A serine near the end of a helix sits at the middle of this site, with its backbone exposed, small hydrophobic residues beside it and charged ones around the rim. It belongs to an arylsulfatase from the Terrabacteria group, possibly a single domain of the enzyme, and the binder is a 123-residue nanobody. All structures and binding outcomes here are computed predictions, not measurements.

Target sequence: MSTIGFLHTAEVHVATFRALVASLAPGWTDRHVVDPSLLADARAGVPVAQRVRARLGELAGVDVVVCTCSTIGPDAERAGALRGDRPMARAAVSVGGRIAVAYAVESTLEPTTGLLRDEDPSADLVLVPCLEAWECFEAGDLERYHSAIAERLREVDAEVIVLAQPSMAPAAELLPGRLVLSSPRAAVLAATKSG

Starting nanobody: QVQLQESGGGLVQAGGSLRLSCTASGRIFIIIYMGWFRQAPGKDREFVAAISRNGKYTDNAGSVKGRFTISRDNAKNTVYLQMNSLKPEDTAVYYCAATTTAALLLPGEVNYWGQGTQVTVSS

Here is the predicted structure of the unmutated complex.
Amino acid sequence: MSTIGFLHTAEVHVATFRALVASLAPGWTDRHVVDPSLLADARAGVPVAQRVRARLGELAGVDVVVCTCSTIGPDAERAGALRGDRPMARAAVSVGGRIAVAYAVESTLEPTTGLLRDEDPSADLVLVPCLEAWECFEAGDLERYHSAIAERLREVDAEVIVLAQPSMAPAAELLPGRLVLSSPRAAVLAATKSG
Amino acid sequence: QVQLQESGGGLVQAGGSLRLSCTASGRIFIIIYMGWFRQAPGKDREFVAAISRNGKYTDNAGSVKGRFTISRDNAKNTVYLQMNSLKPEDTAVYYCAATTTAALLLPGEVNYWGQGTQVTVSS
């Protein structure tokens, strides 16, 4: 019996990743730690590394740990967790060409571009801030959240679009003519299909 | 939307070599990974090799590592599988596969399959 552990900064991700584990890794069990204050404090410029480590400690003993939050991803990785967004970043640079980086929270930008540069130092990035959409997410209006993101991306000149935050993933369905990458599905597959 | 056409299969003696080709057509700009799976009679389809669109990332199943090489020619939208030191155990239908997501080439994550080409390795 294998167990995957998740560190999230939004409660909505529990149901999302539970469903993904059930679908993609049958026979695995899943455990979740949710701490929205980590994102809130990181956005305010407050260091969170020690608290990230402590929350990851609550997942001790599981077979693999994934951090799903892009903002705290670097802190989680330094503490020994997998970054949920790394498989997405690797796929994006593997396309070869311009990468549009869509983000709804400013604190996500540096960790995401750093991850892409870590995978390919010469990556060609164009930044697409969708900052106005975040109010919809905070209000629980996910439909408007995703549609606002898709509108900002509809005409972007890029070979591939990266949705930097896992909450953005459903916006891909609104962009059927584009190559759009997100982290949730690939994160679960990478963590549970090591071999 | 995306069509994959394999070629190059056939009969070869053990120890021999064969090169498979897979040409992609249609909406090829959405492809991220291409690769090969194979299915022997009575067995599940198994991963053989994968290559990224830019060609910089490759992966091979352990059973073929050192014997099979995957490569691509983007000008022709074609992926090749060079199979050397063939064994009777390599006998299978070989399928070209493509994915359009960040997921690795796993059977359940393949978005497009070719029709398959038979490879038969005689003792």

Numbering runs sequentially along each chain and follows no antibody scheme. At the start, the binder's CDR2 meets that serine, target S94, through S52 and N54, while R53 touches target V95 and pairs with E159. In CDR1, I32 and Y33 rest on a hydrophobic patch around target A91, and R27 hydrogen bonds to the backbone of target P176. In CDR3, L106 lies against target K193 and E109 forms a salt bridge with target R185. Every change is in the binder, and each mutant is built on the baseline, the best design so far.

In complex with the target, the mutant carrying F29T in CDR1 and N54R in CDR2 is predicted to lose affinity. It has no reliable docked position. F29 only grazes target G177 and L179, whereas N54 hydrogen bonds to the backbone of target V93 and S94. A long arginine probably cannot reproduce those short-range bonds, though the two changes are not separated.

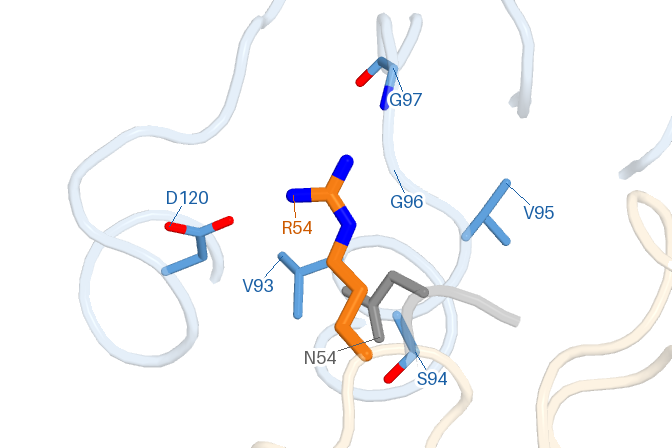
N54R beside target V93, S94, V95 and D120, with the old side chain gray, the new one orange and target residues blue. In every panel, a dashed line is a polar contact in that particular model; only those that persist from model to model count as bonds in the text.

Against the target, R53S in CDR2 makes for an essentially unchanged binder in the prediction. Serine gives up the arginine's contact with target V95 and its salt bridge to E159, and only brushes S94. Meanwhile, binder A103 and L105 settle against target L189, and L105 also reaches K193. Either these gains offset the loss or the salt bridge is worth little. The baseline keeps R53.

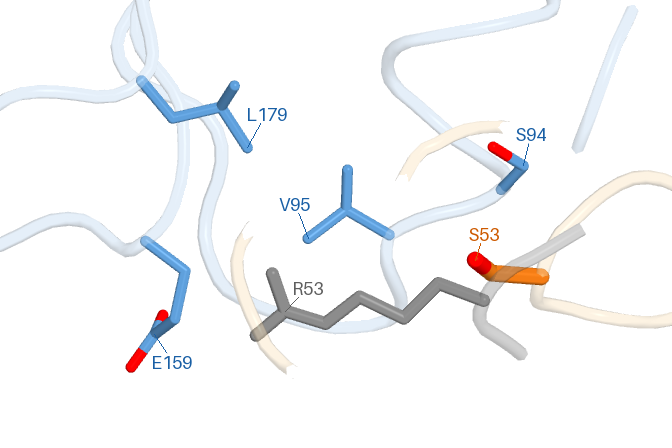
R53S with target S94, V95, E159 and L179.

N54I, together with A102I and L106E in CDR3, may render the binder far less potent than the baseline, by the prediction. No dependable complex forms. Isoleucine has no amide to offer the target backbone at V93 and S94. The other changes enlarge an alanine lying lightly near target A91 and A186, and put a charge where leucine lay along target K193. Any of the three could contribute.

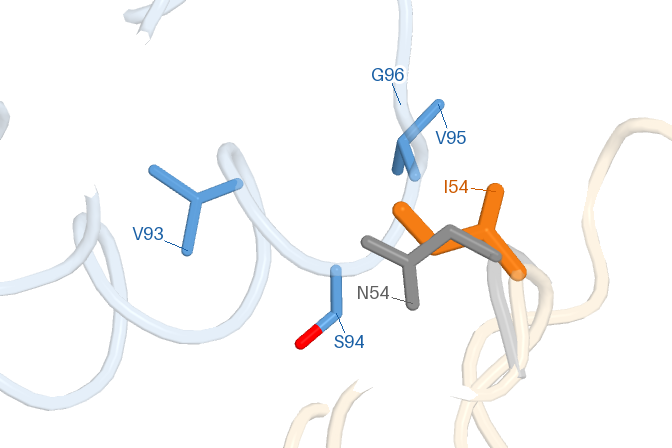
N54I with target V93, S94, V95 and G96.

The mutant with F29Y and Y33N in CDR1 and A102V in CDR3 is computed to have much lower affinity. Its placement on the target is uncertain. Y33N removes a ring from target A91, while the other two changes enlarge residues that were hardly in contact. The old contacts do not identify a cause.

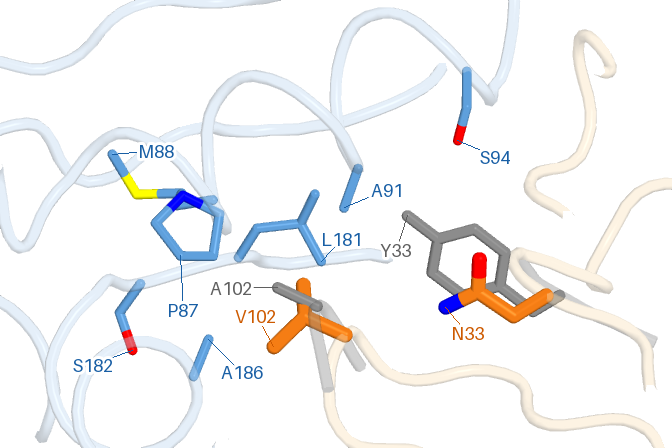
A102V and Y33N with target P87, A91, S94 and A186.

I30M in CDR1 makes for a better predicted binder. Isoleucine only skims target L179, but methionine lies against both L179 and R178. Its longer, flexible, unbranched side chain seems to reach nonpolar surface that isoleucine cannot. M30 enters the baseline.

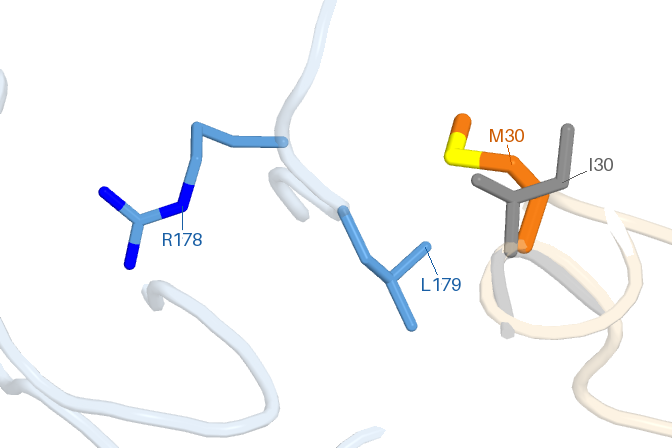
I30M with target R178 and L179.

I32N in CDR1 with N54S in CDR2 is expected to leave the binder far less potent. The mutant finds no trustworthy binding position. I32 sits among target A91, V95, L179 and L181, an oily setting that poorly suits a polar amide. Serine at 54 can still hydrogen bond, but may be too short to reach the backbone of target V93. Both losses are plausible, and neither is isolated.

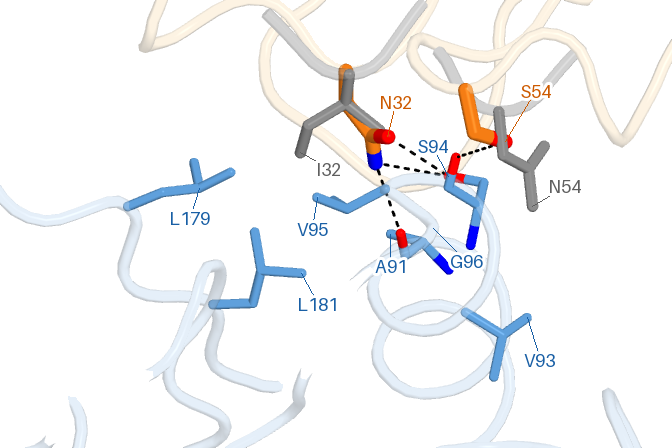
I32N and N54S with target A91, V93, S94, V95, L179 and L181.

Combining Y33H in CDR1 with S52G and R53N in CDR2 sharply reduces predicted affinity. The complex is no longer well defined. In the baseline, Y33 touches target A91 and S94, S52 sits against S94, and the main chain of R53 hydrogen bonds to that of S94. Since R53S was tolerated, losing the arginine is an unlikely explanation by itself. Glycine may loosen the loop, but all three changes alter the surroundings of the same target serine.

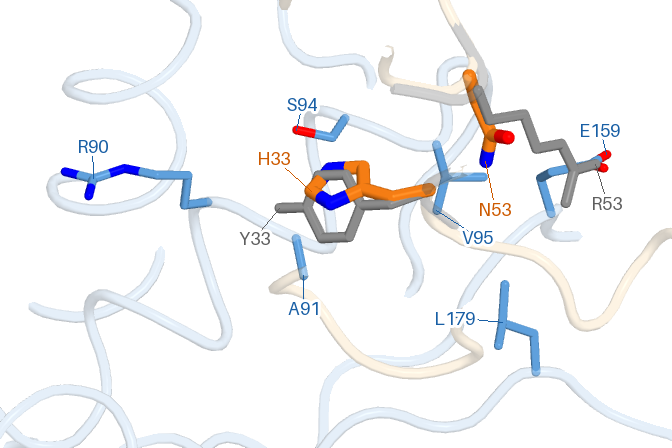
R53N and Y33H, laid onto the baseline's pose, with target R90, A91, S94 and V95.

F29E and Y33R in CDR1, with S52R in CDR2, make for a far worse binder in the model. No convincing arrangement emerges. Two long, positive side chains replace residues that touch target S94, close to target R90, so crowding and repulsion are both possible. The effect of an acid at the lightly engaged position 29 cannot be told apart from these.

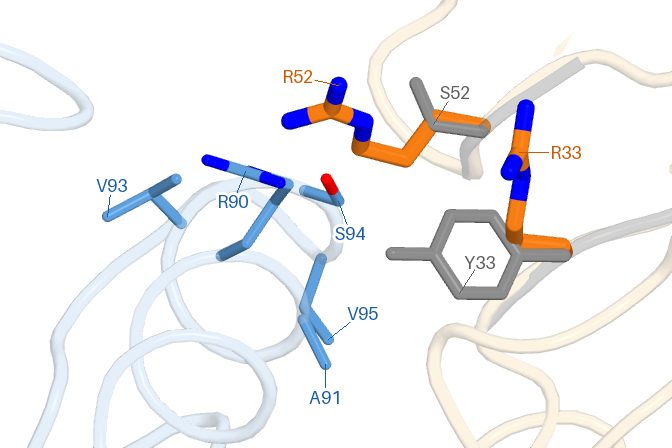
S52R and Y33R, laid onto the baseline's pose, with target R90, A91, V93 and S94.

S52H with N54V, both in CDR2, is predicted to render the binder far less potent. This mutant also fails to dock reliably. Histidine puts a ring where a small serine fits against target S94, and the valine side chain cannot hydrogen bond to the backbone of target V93. The pair suggests that this part of the loop needs compact, polar residues.

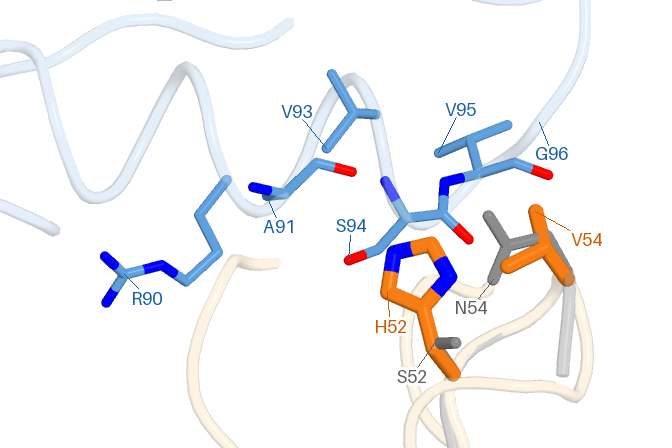
N54V and S52H, laid onto the baseline's pose, with target V93, S94, V95 and G96.

The mutant with F29N in CDR1 and A102L and L104F in CDR3 is predicted to gain affinity. N29 stays as marginal near target G177 and L179 as phenylalanine was. L102, however, turns alanine's glancing contacts into firm ones with target A186 and L189, and F104 covers target L189 and A190, where leucine had no consistent contact. Elsewhere, binder N54 gains target V95, K56 pairs with target D120 and Y57 meets target R90, while R27 loses its bond to target P176. Better coverage of the hydrophobic helix face is the likely benefit, although no single change can take the credit. All three join the baseline.

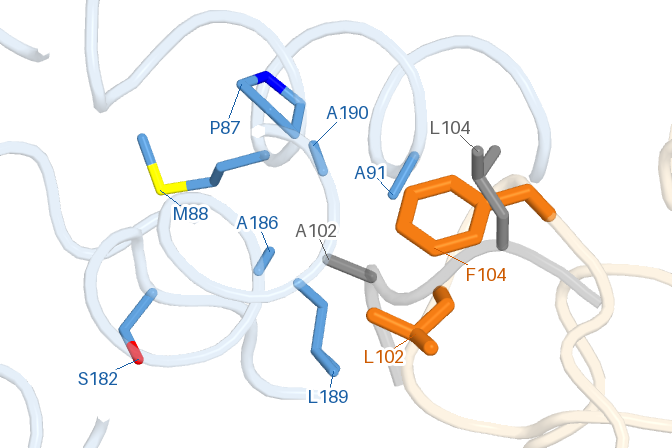
A102L and L104F with target P87, A91, A186, L189 and A190.

R53S with Y57F, both in CDR2, makes for a better binder as modelled. S53 loses contact with target V95 but keeps the main-chain hydrogen bond to S94, which needs no particular side chain. F57 lies across target R90, V93 and S94 as tyrosine did, without the hydrogen bond to the backbone of E119. Binder K56 gains a hydrogen bond to target S122. Dropping the hydroxyl may let the loop seat better, but R53S was neutral only in an earlier background, so the gain belongs to the pair. Both are carried forward.

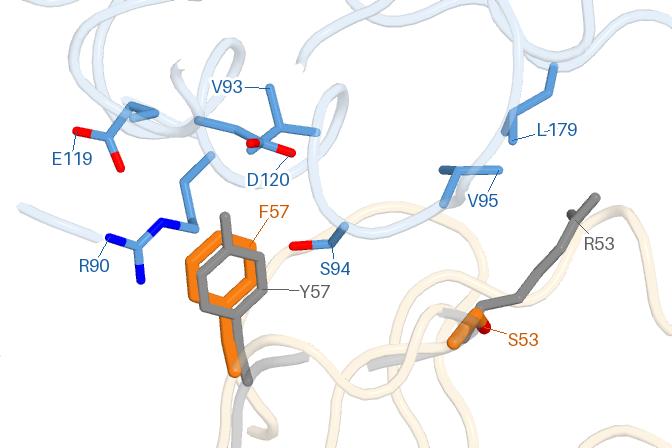
Y57F and R53S with target R90, V93, S94, V95 and E119.

R27L in CDR1, F57L in CDR2 and L102G in CDR3 together are expected to make the binder far less potent. L27 loses the hydrogen bond that arginine now makes to the backbone of target G177. L57 only brushes target S94, and G102 leaves target A186 and L189 for a faint contact with A91. Binder K56 also lets go of target D120 and S122, and N54 of target V95. All three loops lose contact, so the cost cannot be apportioned from this mutant.

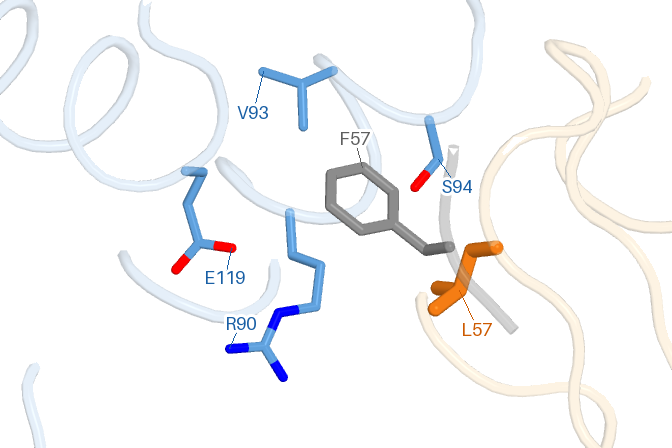
F57L with target R90, V93, S94 and E119.

The mutant with Y33S in CDR1 and L102I in CDR3 is about neutral for predicted affinity. I102 covers target A186 and L189 as leucine does. S33 has no lasting contact where tyrosine touched target S94, and binder I32 and N54 lose target L179 and V95, respectively. The ring at 33 therefore looks dispensable here, and isoleucine acceptable at 102, which cautions against blaming those positions for the earlier losses. The baseline is unchanged.

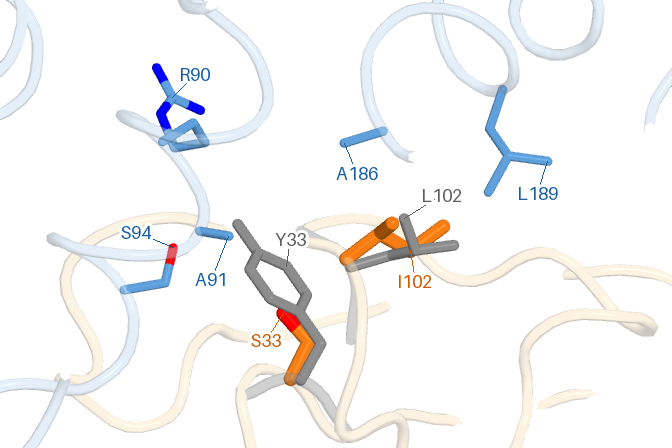
L102I and Y33S with target R90, A91, S94, A186 and L189.

N54Q in CDR2 makes for a far worse predicted binder. The mutant has no credible docked position. In the baseline, N54 hydrogen bonds to the backbone of target V93 and S94 and nestles against S94, V95 and G96. Glutamine keeps the amide and adds just one methylene, so exact reach appears to matter as well as polarity. This fits the lost docking in every mutant with arginine, isoleucine, serine or valine here.

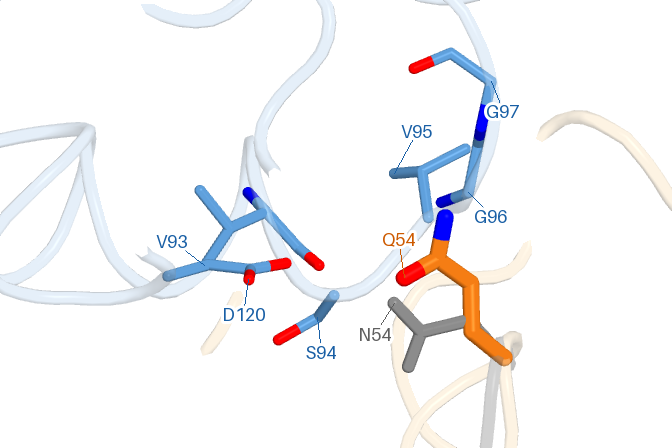
N54Q, laid onto the baseline's pose, with target V93, S94, V95 and G96.

F57L alone, in CDR2, is computed to leave the binder far less potent. Leucine only grazes target R90 and S94 and no longer reaches V93. Binder N54 loses target V95, and K56 its bond to target S122. Hydrophobicity is apparently not enough, and a broad, flat ring may be needed to span this surface and steady the loop. This change could by itself account for the large drop seen with R27L and L102G.

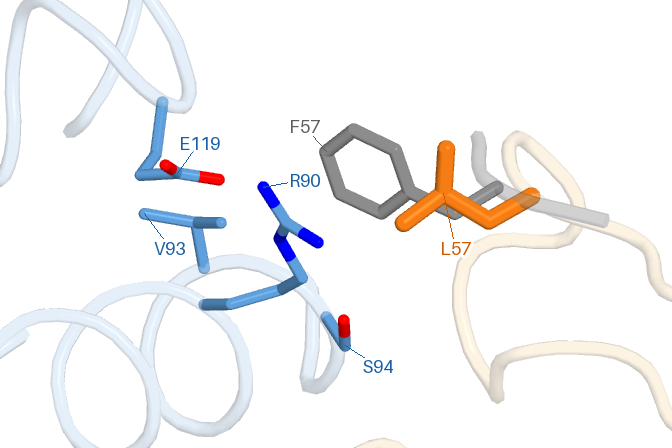
F57L with target R90, V93, S94 and E119.

At the same CDR2 position, F57R is predicted to reduce affinity. Arginine keeps contact with target R90 and gains a salt bridge and a backbone hydrogen bond with target E119, but it leaves V93 and S94 and brings its positive charge close to R90. Binder I32 picks up target L181, while N54 loses target V95. The new polar bonds may explain why the loss is smaller than with leucine, yet they do not seem to replace the ring. F57 stays.

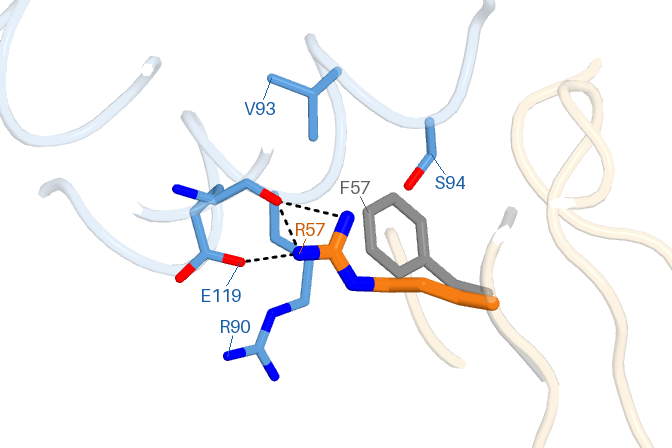
F57R with target R90, V93, S94 and E119.

The best design carries F29N, I30M, R53S, Y57F, A102L and L104F. It is predicted to bind far better than the starting nanobody, with a confidently modelled interface.

Final nanobody: QVQLQESGGGLVQAGGSLRLSCTASGRINMIIYMGWFRQAPGKDREFVAAISSNGKFTDNAGSVKGRFTISRDNAKNTVYLQMNSLKPEDTAVYYCAATTTLAFLLPGEVNYWGQGTQVTVSS

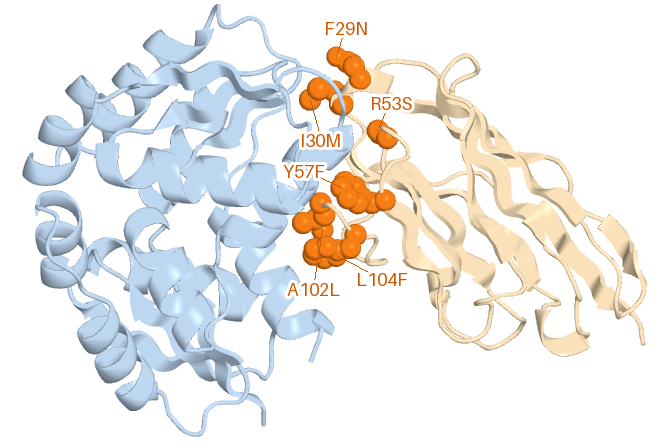
The whole final complex, with the target pale blue, the binder pale orange and the side chains that differ from the start as orange spheres.

For this target, the predictions favor a binder that grips the helix end at V93 to G96 with asparagine at 54 and lays an aromatic ring at 57, preferably phenylalanine, across target R90, V93 and S94. Serine suits 52, although it was never changed alone, and it suffices at 53, where the main chain makes the bond. On either side, the predictions favor hydrophobic coverage: methionine at 30 on target R178 and L179, isoleucine at 32 on target A91 and V95, and leucine or isoleucine at 102 with phenylalanine at 104 on target A186, L189 and A190. Binder K56 and E109 complement target D120 and R185 at the rim, but their value is untested, and positions 29 and 33 appear to need no ring. The predictions argue most clearly against replacing N54, even with glutamine, or exchanging the ring at 57 for leucine or arginine. On the weaker evidence of combined changes, they also disfavor bulk or glycine at 52, a polar residue at 32 and glycine at 102.